Designing a minibinder against CheW

The binder covers a surface of the chemotaxis protein CheW from Sphaerotilaceae made up of strands, neighbouring loops and a helical stretch near the C-terminus. All structures and binding effects described here come from computer prediction, not experiment.

Target sequence: MRQMLRLAAAGESLLVPIEAVHEILEVGALTVIPRSPALLRGVMNLRGAVVPVIDLAARFGMAPTQIERRSAIVVVGLEGDAERERLTAGMLVDSVFEVLEVRADQLEPVPTLGVRIPAGLVLGMVNLPGGYSAVLNLEQILHPEQLCELIGAAQAD

Starting binder, 63 residues in three helices: MKTFEEKVKEKAKEFLEPRKEYFKRNGYSPDSKYGKYQIKIESLLLAKIAVANGDDDFFDFLQ

Predicted complex (target, then binder):
Amino acid sequence: MRQMLRLAAAGESLLVPIEAVHEILEVGALTVIPRSPALLRGVMNLRGAVVPVIDLAARFGMAPTQIERRSAIVVVGLEGDAERERLTAGMLVDSVFEVLEVRADQLEPVPTLGVRIPAGLVLGMVNLPGGYSAVLNLEQILHPEQLCELIGAAQAD
Amino acid sequence: MKTFEEKVKEKAKEFLEPRKEYFKRNGYSPDSKYGKYQIKIESLLLAKIAVANGDDDFFDFLQ
Repeated sequence: MRQMLRLAAAGESLLVPIEAVHEILEVGALTVIPRSPALLRGVMNLRGAVVPVIDLAARFGMAPTQIERRSAIVVVGLEGDAERERLTAGMLVDSVFEVLEVRADQLEPVPTLGVRIPAGLVLGMVNLPGGYSAVLNLEQILHPEQLCELIGAAQAD
Repeated sequence: MKTFEEKVKEKAKEFLEPRKEYFKRNGYSPDSKYGKYQIKIESLLLAKIAVANGDDDFFDFLQ
């Protein structure tokens, strides 16, 4: 039995473990870096930490998020094996909804067809009263080596 | 003449030790798997702001 935060991005209902969620922020002013890929929507200074904001829709290979009143930044962390080891990033999403409990037996395999989200970015599907929701693979979404390569590269104007 | 990417990578080197020190002061392991990536990510982001957005925006970001 795990508590999951339900959120929306790119027209999809998504779940993340609440343990990975550090905070949920309204979308404020972001430092936008010219010539950055759409996936890197901006950067924020969060109490001295330099936090990249990843556009989750763009991470899925879809149109970048249109920021609206319901948009949010979900600050998440990946915890490593070593003591006090963490990688932190913000995920720009369309909306944040409720926290709900998910049992292990509710998790179903990702179907091979009909899923818009790249299969490697999803751990499984959960059937909820409003329909299926995808459990995100945060380690692949925030893949540290890929993120370093992305941030170190330049985009043409 | 250096490319934008080359300027960013060179500038990022200036931030590595300060970010390691920040990580240590806040009780995080700078030499761990995720710690190494976090320090590199933060250094590259700071460098991109400094190179692409300029000094005024860089110092505003730090505040």

Each variant is built on and compared with the template, the best design so far. Residues belong to the binder unless marked as the target's.

1. K48, in helix 2, lies against target I33 and I151 and hydrogen-bonds to the backbone of target I151 and A153, while D57 makes no lasting contact. What do K48R and D57G do? Result: Predicted binding is about the same, and the template stays. R48 bonds to the backbone of target P34, R35 and I151, so one long, basic donor can apparently replace another.

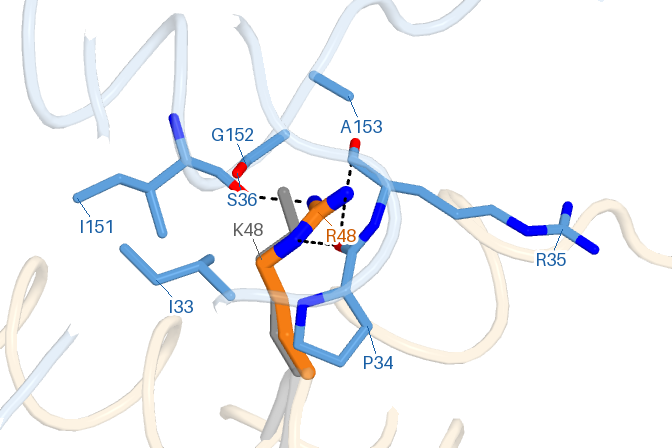
K48R near target I33, P34, R35 and I151, with the old side chain gray, the new one orange and the target blue. In every panel, a dashed line is a polar contact in that particular model; the text goes by what most predictions agree on, which may be fewer bonds.

2. In helix 2, Y34 nestles among target L78, E79, G80, E85, R86, L87 and P144, and E42 touches target V50. How do Y34K and E42L fare? Result: The variant is expected to be a much weaker binder. K34 loses target G80 and P144, and although L42 still touches target V50, R19 and Y22 lose bonds to the target backbone. A charge beside the target's leucines, or removal of the acid at 42, may be responsible.

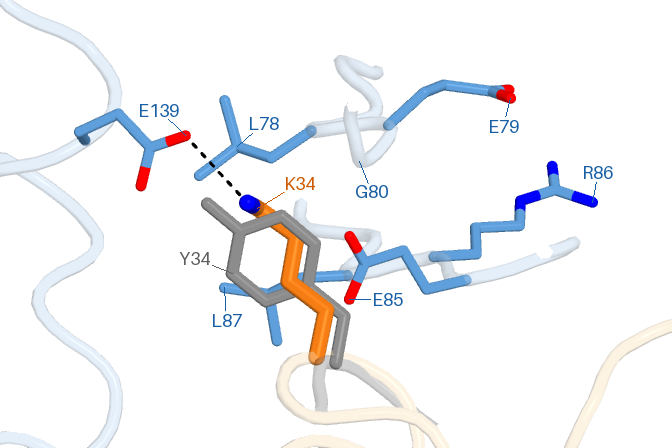
Y34K among target L78, E85, R86 and L87.

3. Loop residue Y28 rests on target R84 and R86, hydrogen-bonding to the latter, and L46 touches target V50. What follows from Y28L and L46F? Result: Predicted binding is far weaker. L28 keeps only target R84, F46 gains no partner, and R19 and Y22 again lose backbone bonds. Leucine probably cannot replace a polar ring against two arginines, though the bulk of F46 may also matter.

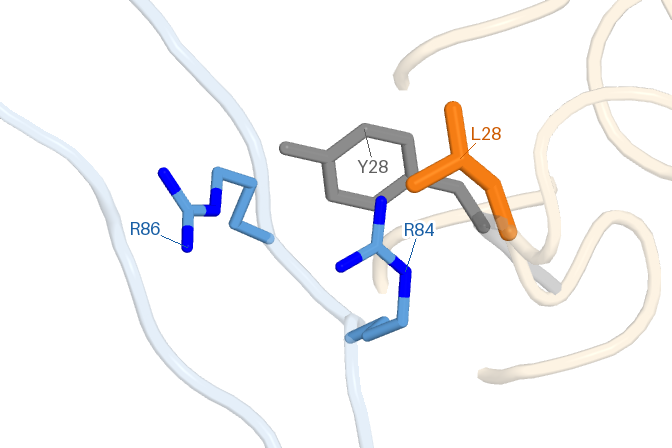
Y28L beside target R84 and R86.

4. K40, in helix 2, touches target C148, and loop residue D55 has no lasting contact. What is the effect of K40Q and D55S? Result: The pair is predicted to strengthen binding, and this variant becomes the template. Q40 still touches target C148 and S55 stays free. Elsewhere, K33 gains a salt bridge to target E139 and E5 reaches target A154, while L44 and F61 lose some packing. Any benefit seems indirect and cannot be assigned to either substitution.

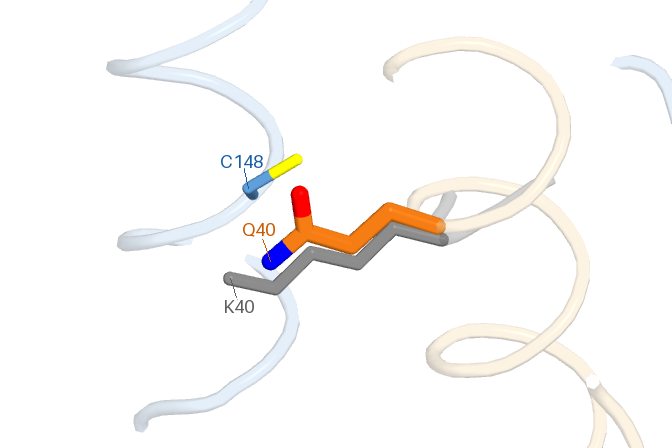
K40Q beside target C148.

5. F4, in helix 1, lies on target R35 and A154, and L45, in helix 2, meets target I33, V50, P52 and I151. What happens with F4Q and L45I? Result: Predicted binding is much weaker. I45 keeps its partners and adds target V43, but Q4 and E5 both lose target A154. The ring at 4 may help seat the start of helix 1.

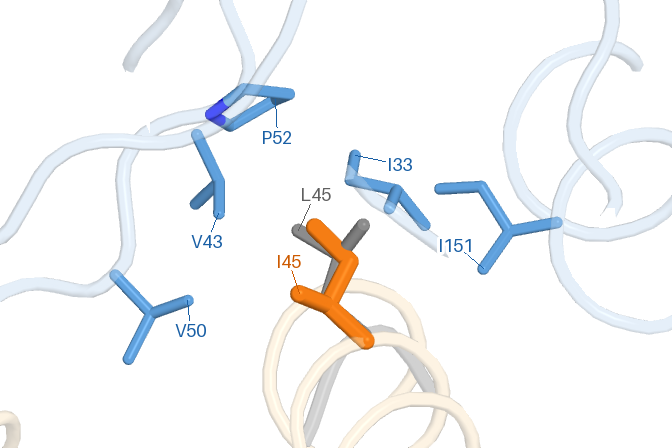
L45I among target I33, V43, V50, P52 and I151.

6. F23, in helix 1, grazes target R86, and F61, in helix 3, now only brushes target N45. Do F23Y and F61L change anything? Result: Binding is predicted to be essentially unchanged, so the template stays. Y23 skims target A49 and L61 skims target N45. Such marginal contacts probably leave room for different side chains.

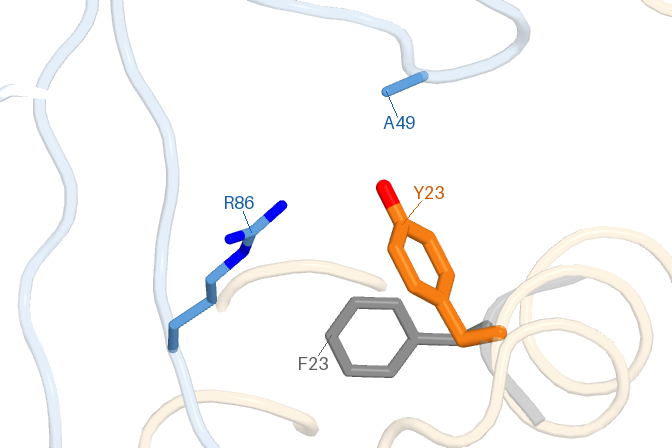
F23Y near target A49 and R86.

7. I41, in helix 2, fits against target P52, L147, C148 and I151, while E42 in this template also hydrogen-bonds to the backbone of target V50. What do I41K and E42V bring? Result: A far weaker binder is expected. No reliable bound structure emerges, so the new contacts are unknown. Lysine plausibly suits this nonpolar patch poorly, and valine has no side-chain group for the hydrogen bond.

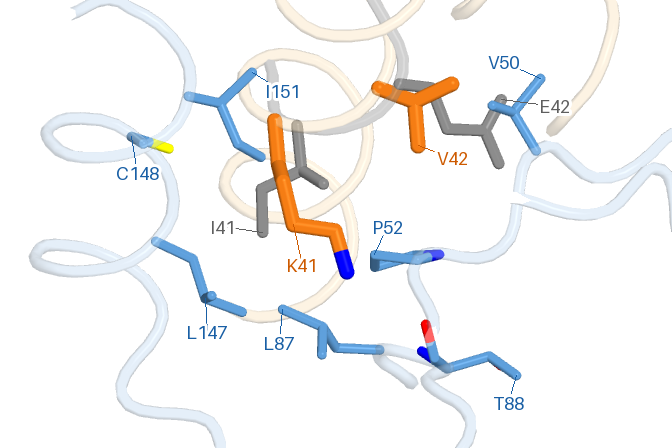
I41K and E42V, overlaid on the template's pose, near target V50, P52, L147 and I151.

8. I41 and L45, a helical turn apart, share target P52 and I151. How does the interface respond to I41L and L45A? Result: These substitutions are predicted to weaken binding greatly. L41 loses target C148, and A45 only grazes target I33, V43 and I151. Alanine likely leaves the hydrophobic centre underfilled, although the changed shape at 41 may contribute.

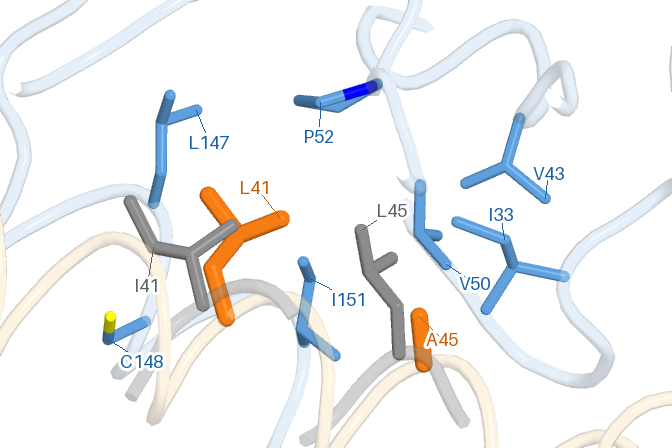
I41L and L45A facing target V50, P52, L147 and I151.

9. A52, in helix 2, touches target P34, and F58, in helix 3, lies on target T31. What comes of A52L and F58S? Result: Predicted binding is weaker. L52 still touches target P34, but S58 makes no lasting contact, and F4 loses both its partners. Lost aromatic packing or crowding by the leucine could explain this.

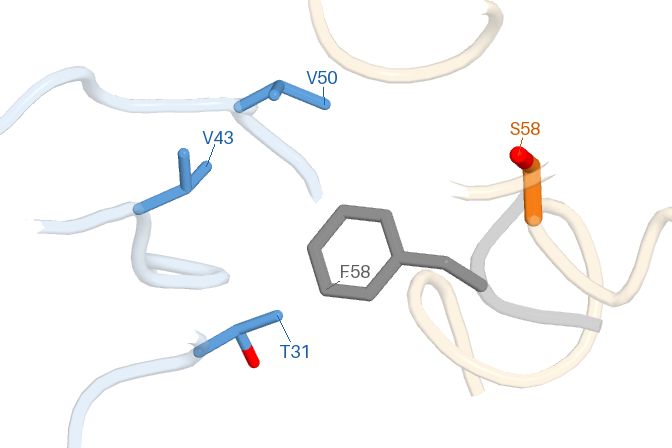
F58S near target T31, V43 and V50.

10. F4 covers target R35 and A154, and Q38, in helix 2, hydrogen-bonds to the backbone of target T88. How do F4A and Q38R compare? Result: The variant is expected to bind much more weakly. A4 scarcely reaches target A154, while R38 bonds to the backbone of target R86 instead and touches target L87. Both the missing ring and the redirected bond are plausible causes.

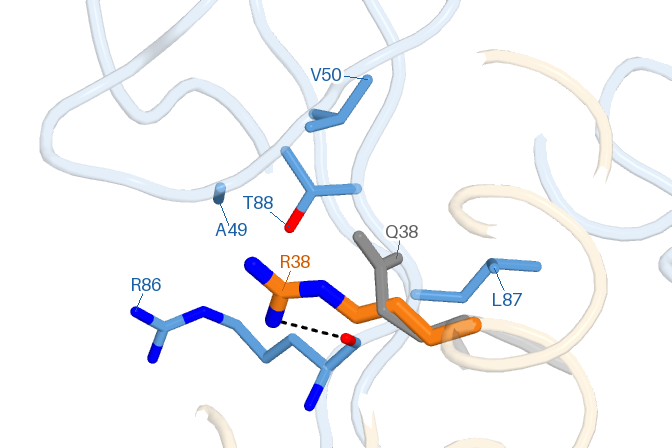
Q38R near target R86, L87 and T88.

11. Y34 sits in its pocket, now also hydrogen-bonding to target E139, and E42 bonds to the backbone of target V50. What do Y34Q and E42T do? Result: Predicted binding is far weaker. Q34 retains only target R86 and L87, and T42 touches target V50 without the bond. The pocket may need a less polar occupant, and threonine is probably too short to replace glutamate.

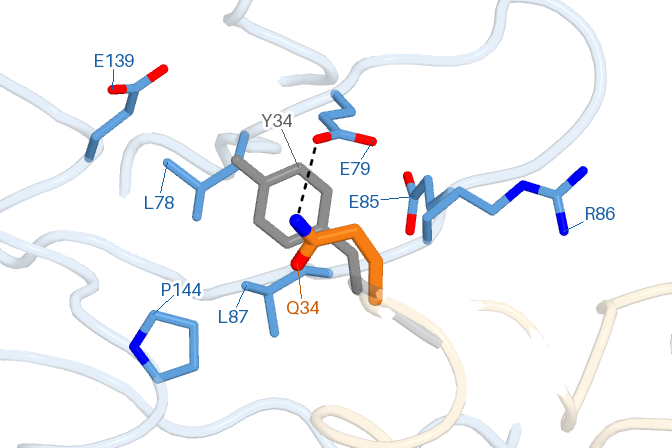
Y34Q near target L78, R86, L87 and E139.

12. F4 meets target R35 and A154, while Y22, also in helix 1, lies over target G48 and A49 and bonds to the backbone of target R47 and A49. What about F4Q with Y22H? Result: A weaker binder is expected. Q4 has no lasting contact, and H22 touches and bonds only to target G48. Helix 1 seems to lose some of its hold at both ends.

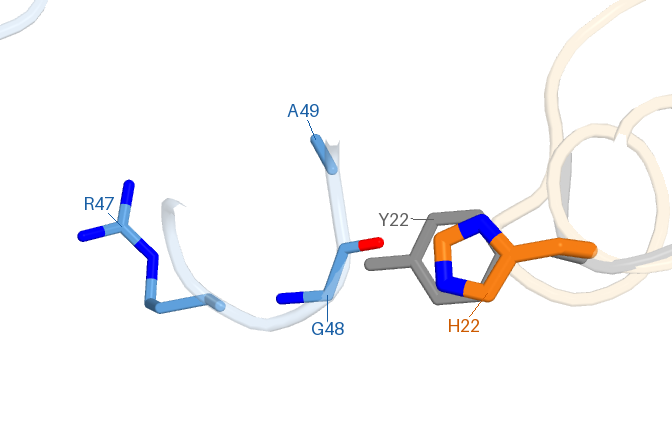
Y22H beside target R47, G48 and A49.

13. Loop residue S29 makes a backbone-to-backbone hydrogen bond with target R84, and F61 brushes target N45. What is the effect of S29D and F61K? Result: Predicted binding is stronger, and both substitutions enter the template. D29 keeps the bond, K61 remains marginal, and F58 gains target V43 and N45. Better seating of helix 3 may help, as might an acid near the target's arginines, though D29 forms no salt bridge.

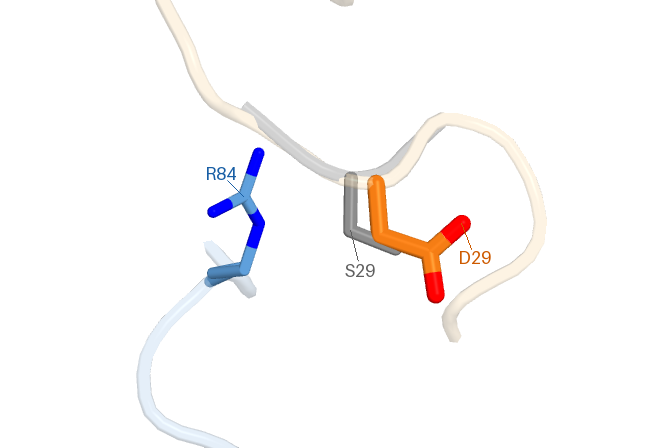
S29D beside target R84.

14. R19, in helix 1, hydrogen-bonds to the backbone of target G48, and loop residue S32 touches target E85. How do R19K and S32A fare? Result: They are predicted to weaken binding sharply. A32 keeps its contact, but K19 merely grazes target V50, and Y22 loses both backbone bonds. Arginine's reach and multiple donors may organize this region, though the lost serine hydroxyl could also count.

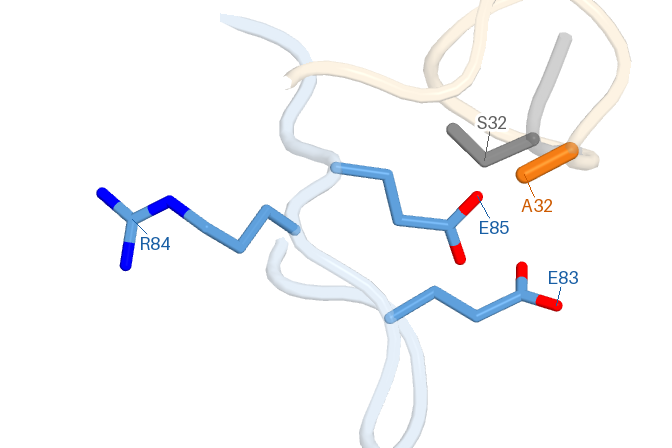
S32A beside target E83, R84 and E85.

15. N26, in helix 1, has no lasting contact, while Y34 fills its pocket and bonds to target E139. What follows from N26Q and Y34L? Result: Predicted binding is about level, and the template is kept. Q26 stays free. L34 gives up target G80, E139 and P144 but keeps the other partners, including target L78 and L87. Hydrophobic filling thus appears to matter more than the ring or its hydroxyl.

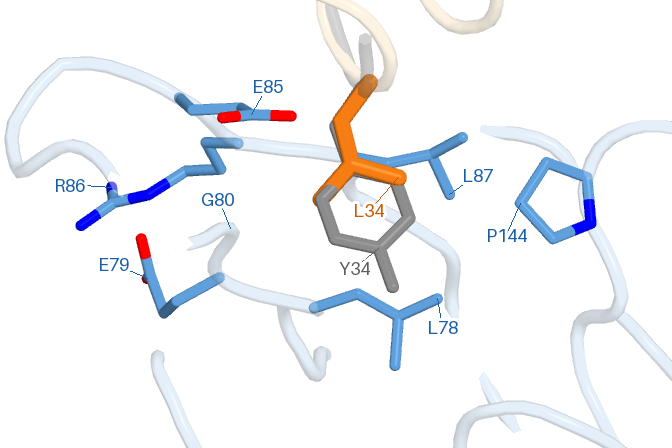
Y34L among target L78, E85, R86 and L87.

16. Y34 lies by target L78 and L87, and L45 meets target I33, V50, P52 and I151. What happens when Y34L is paired with L45I? Result: The variant is expected to bind about as well, leaving the template in place. L34 sits as before, and I45 adds target V43, although E42 loses its backbone bond. Isoleucine seems acceptable here, which points to F4Q as the likelier problem in variant 5, albeit on a different template.

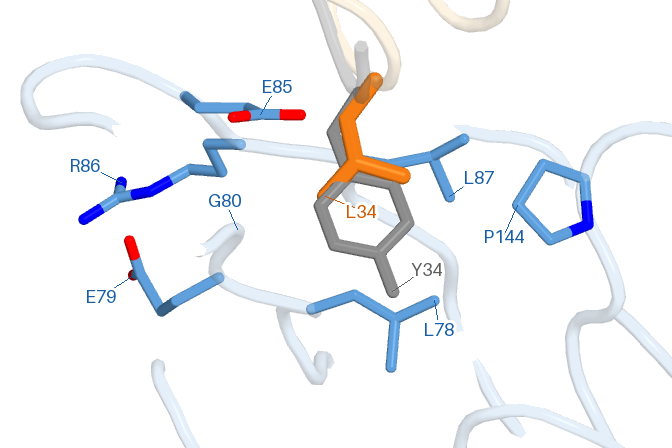
Y34L in the pocket formed by target L78, E79, E85, R86 and L87.

17. E42 and L46 both touch target V50, and E42 also bonds to its backbone. What do E42A and L46Q bring? Result: Predicted binding is much weaker. A42 keeps the contact without the bond, Q46 hardly reaches the valine, and F58 and L62 lose packing. Reduced cover over target V50 may unsettle helix 3 as well.

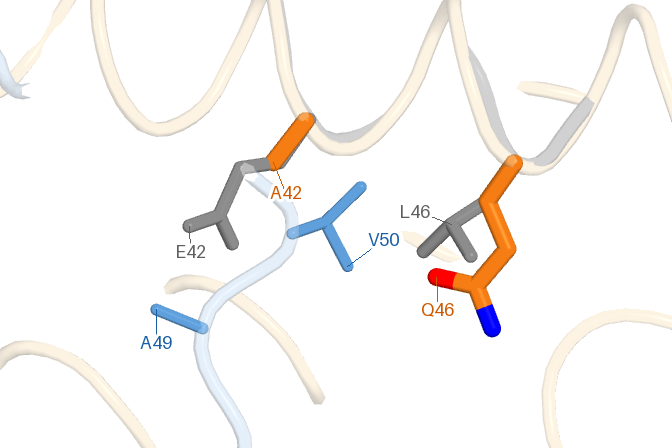
E42A and L46Q near target A49 and V50.

The best design is variant 13, carrying S29D, K40Q, D55S and F61K. Its interface is modelled with confidence, and it is expected to be a much stronger binder than the starting design.

Final binder: MKTFEEKVKEKAKEFLEPRKEYFKRNGYDPDSKYGKYQIQIESLLLAKIAVANGSDDFFDKLQ

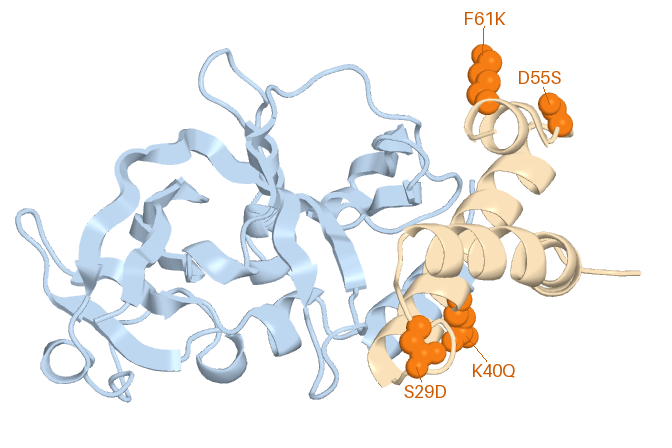
The whole final complex, with the target pale blue, the binder pale orange and the side chains that differ from the start as orange spheres.

Because substitutions came in pairs, the preferences of single positions are inferences. The predictions favor a hydrophobic face on helix 2, with isoleucine at 41, leucine or isoleucine at 45 and leucine at 46 covering target V50, P52, L147 and I151. Position 34 takes tyrosine or leucine against target L78 and L87, and position 48 takes lysine or arginine to bond with the target backbone.

Around this core, the predictions favor aromatic F4, Y22, Y28 and F58, with R19, Q38 and E42 as hydrogen-bonding partners for the target backbone. The two predicted gains came from pairs of polar substitutions at the margins. They argue against lysine at 34 or 41, glutamine at 34, alanine at 45, and replacing F4 or E42, since every variant that changed either residue has weaker predicted binding.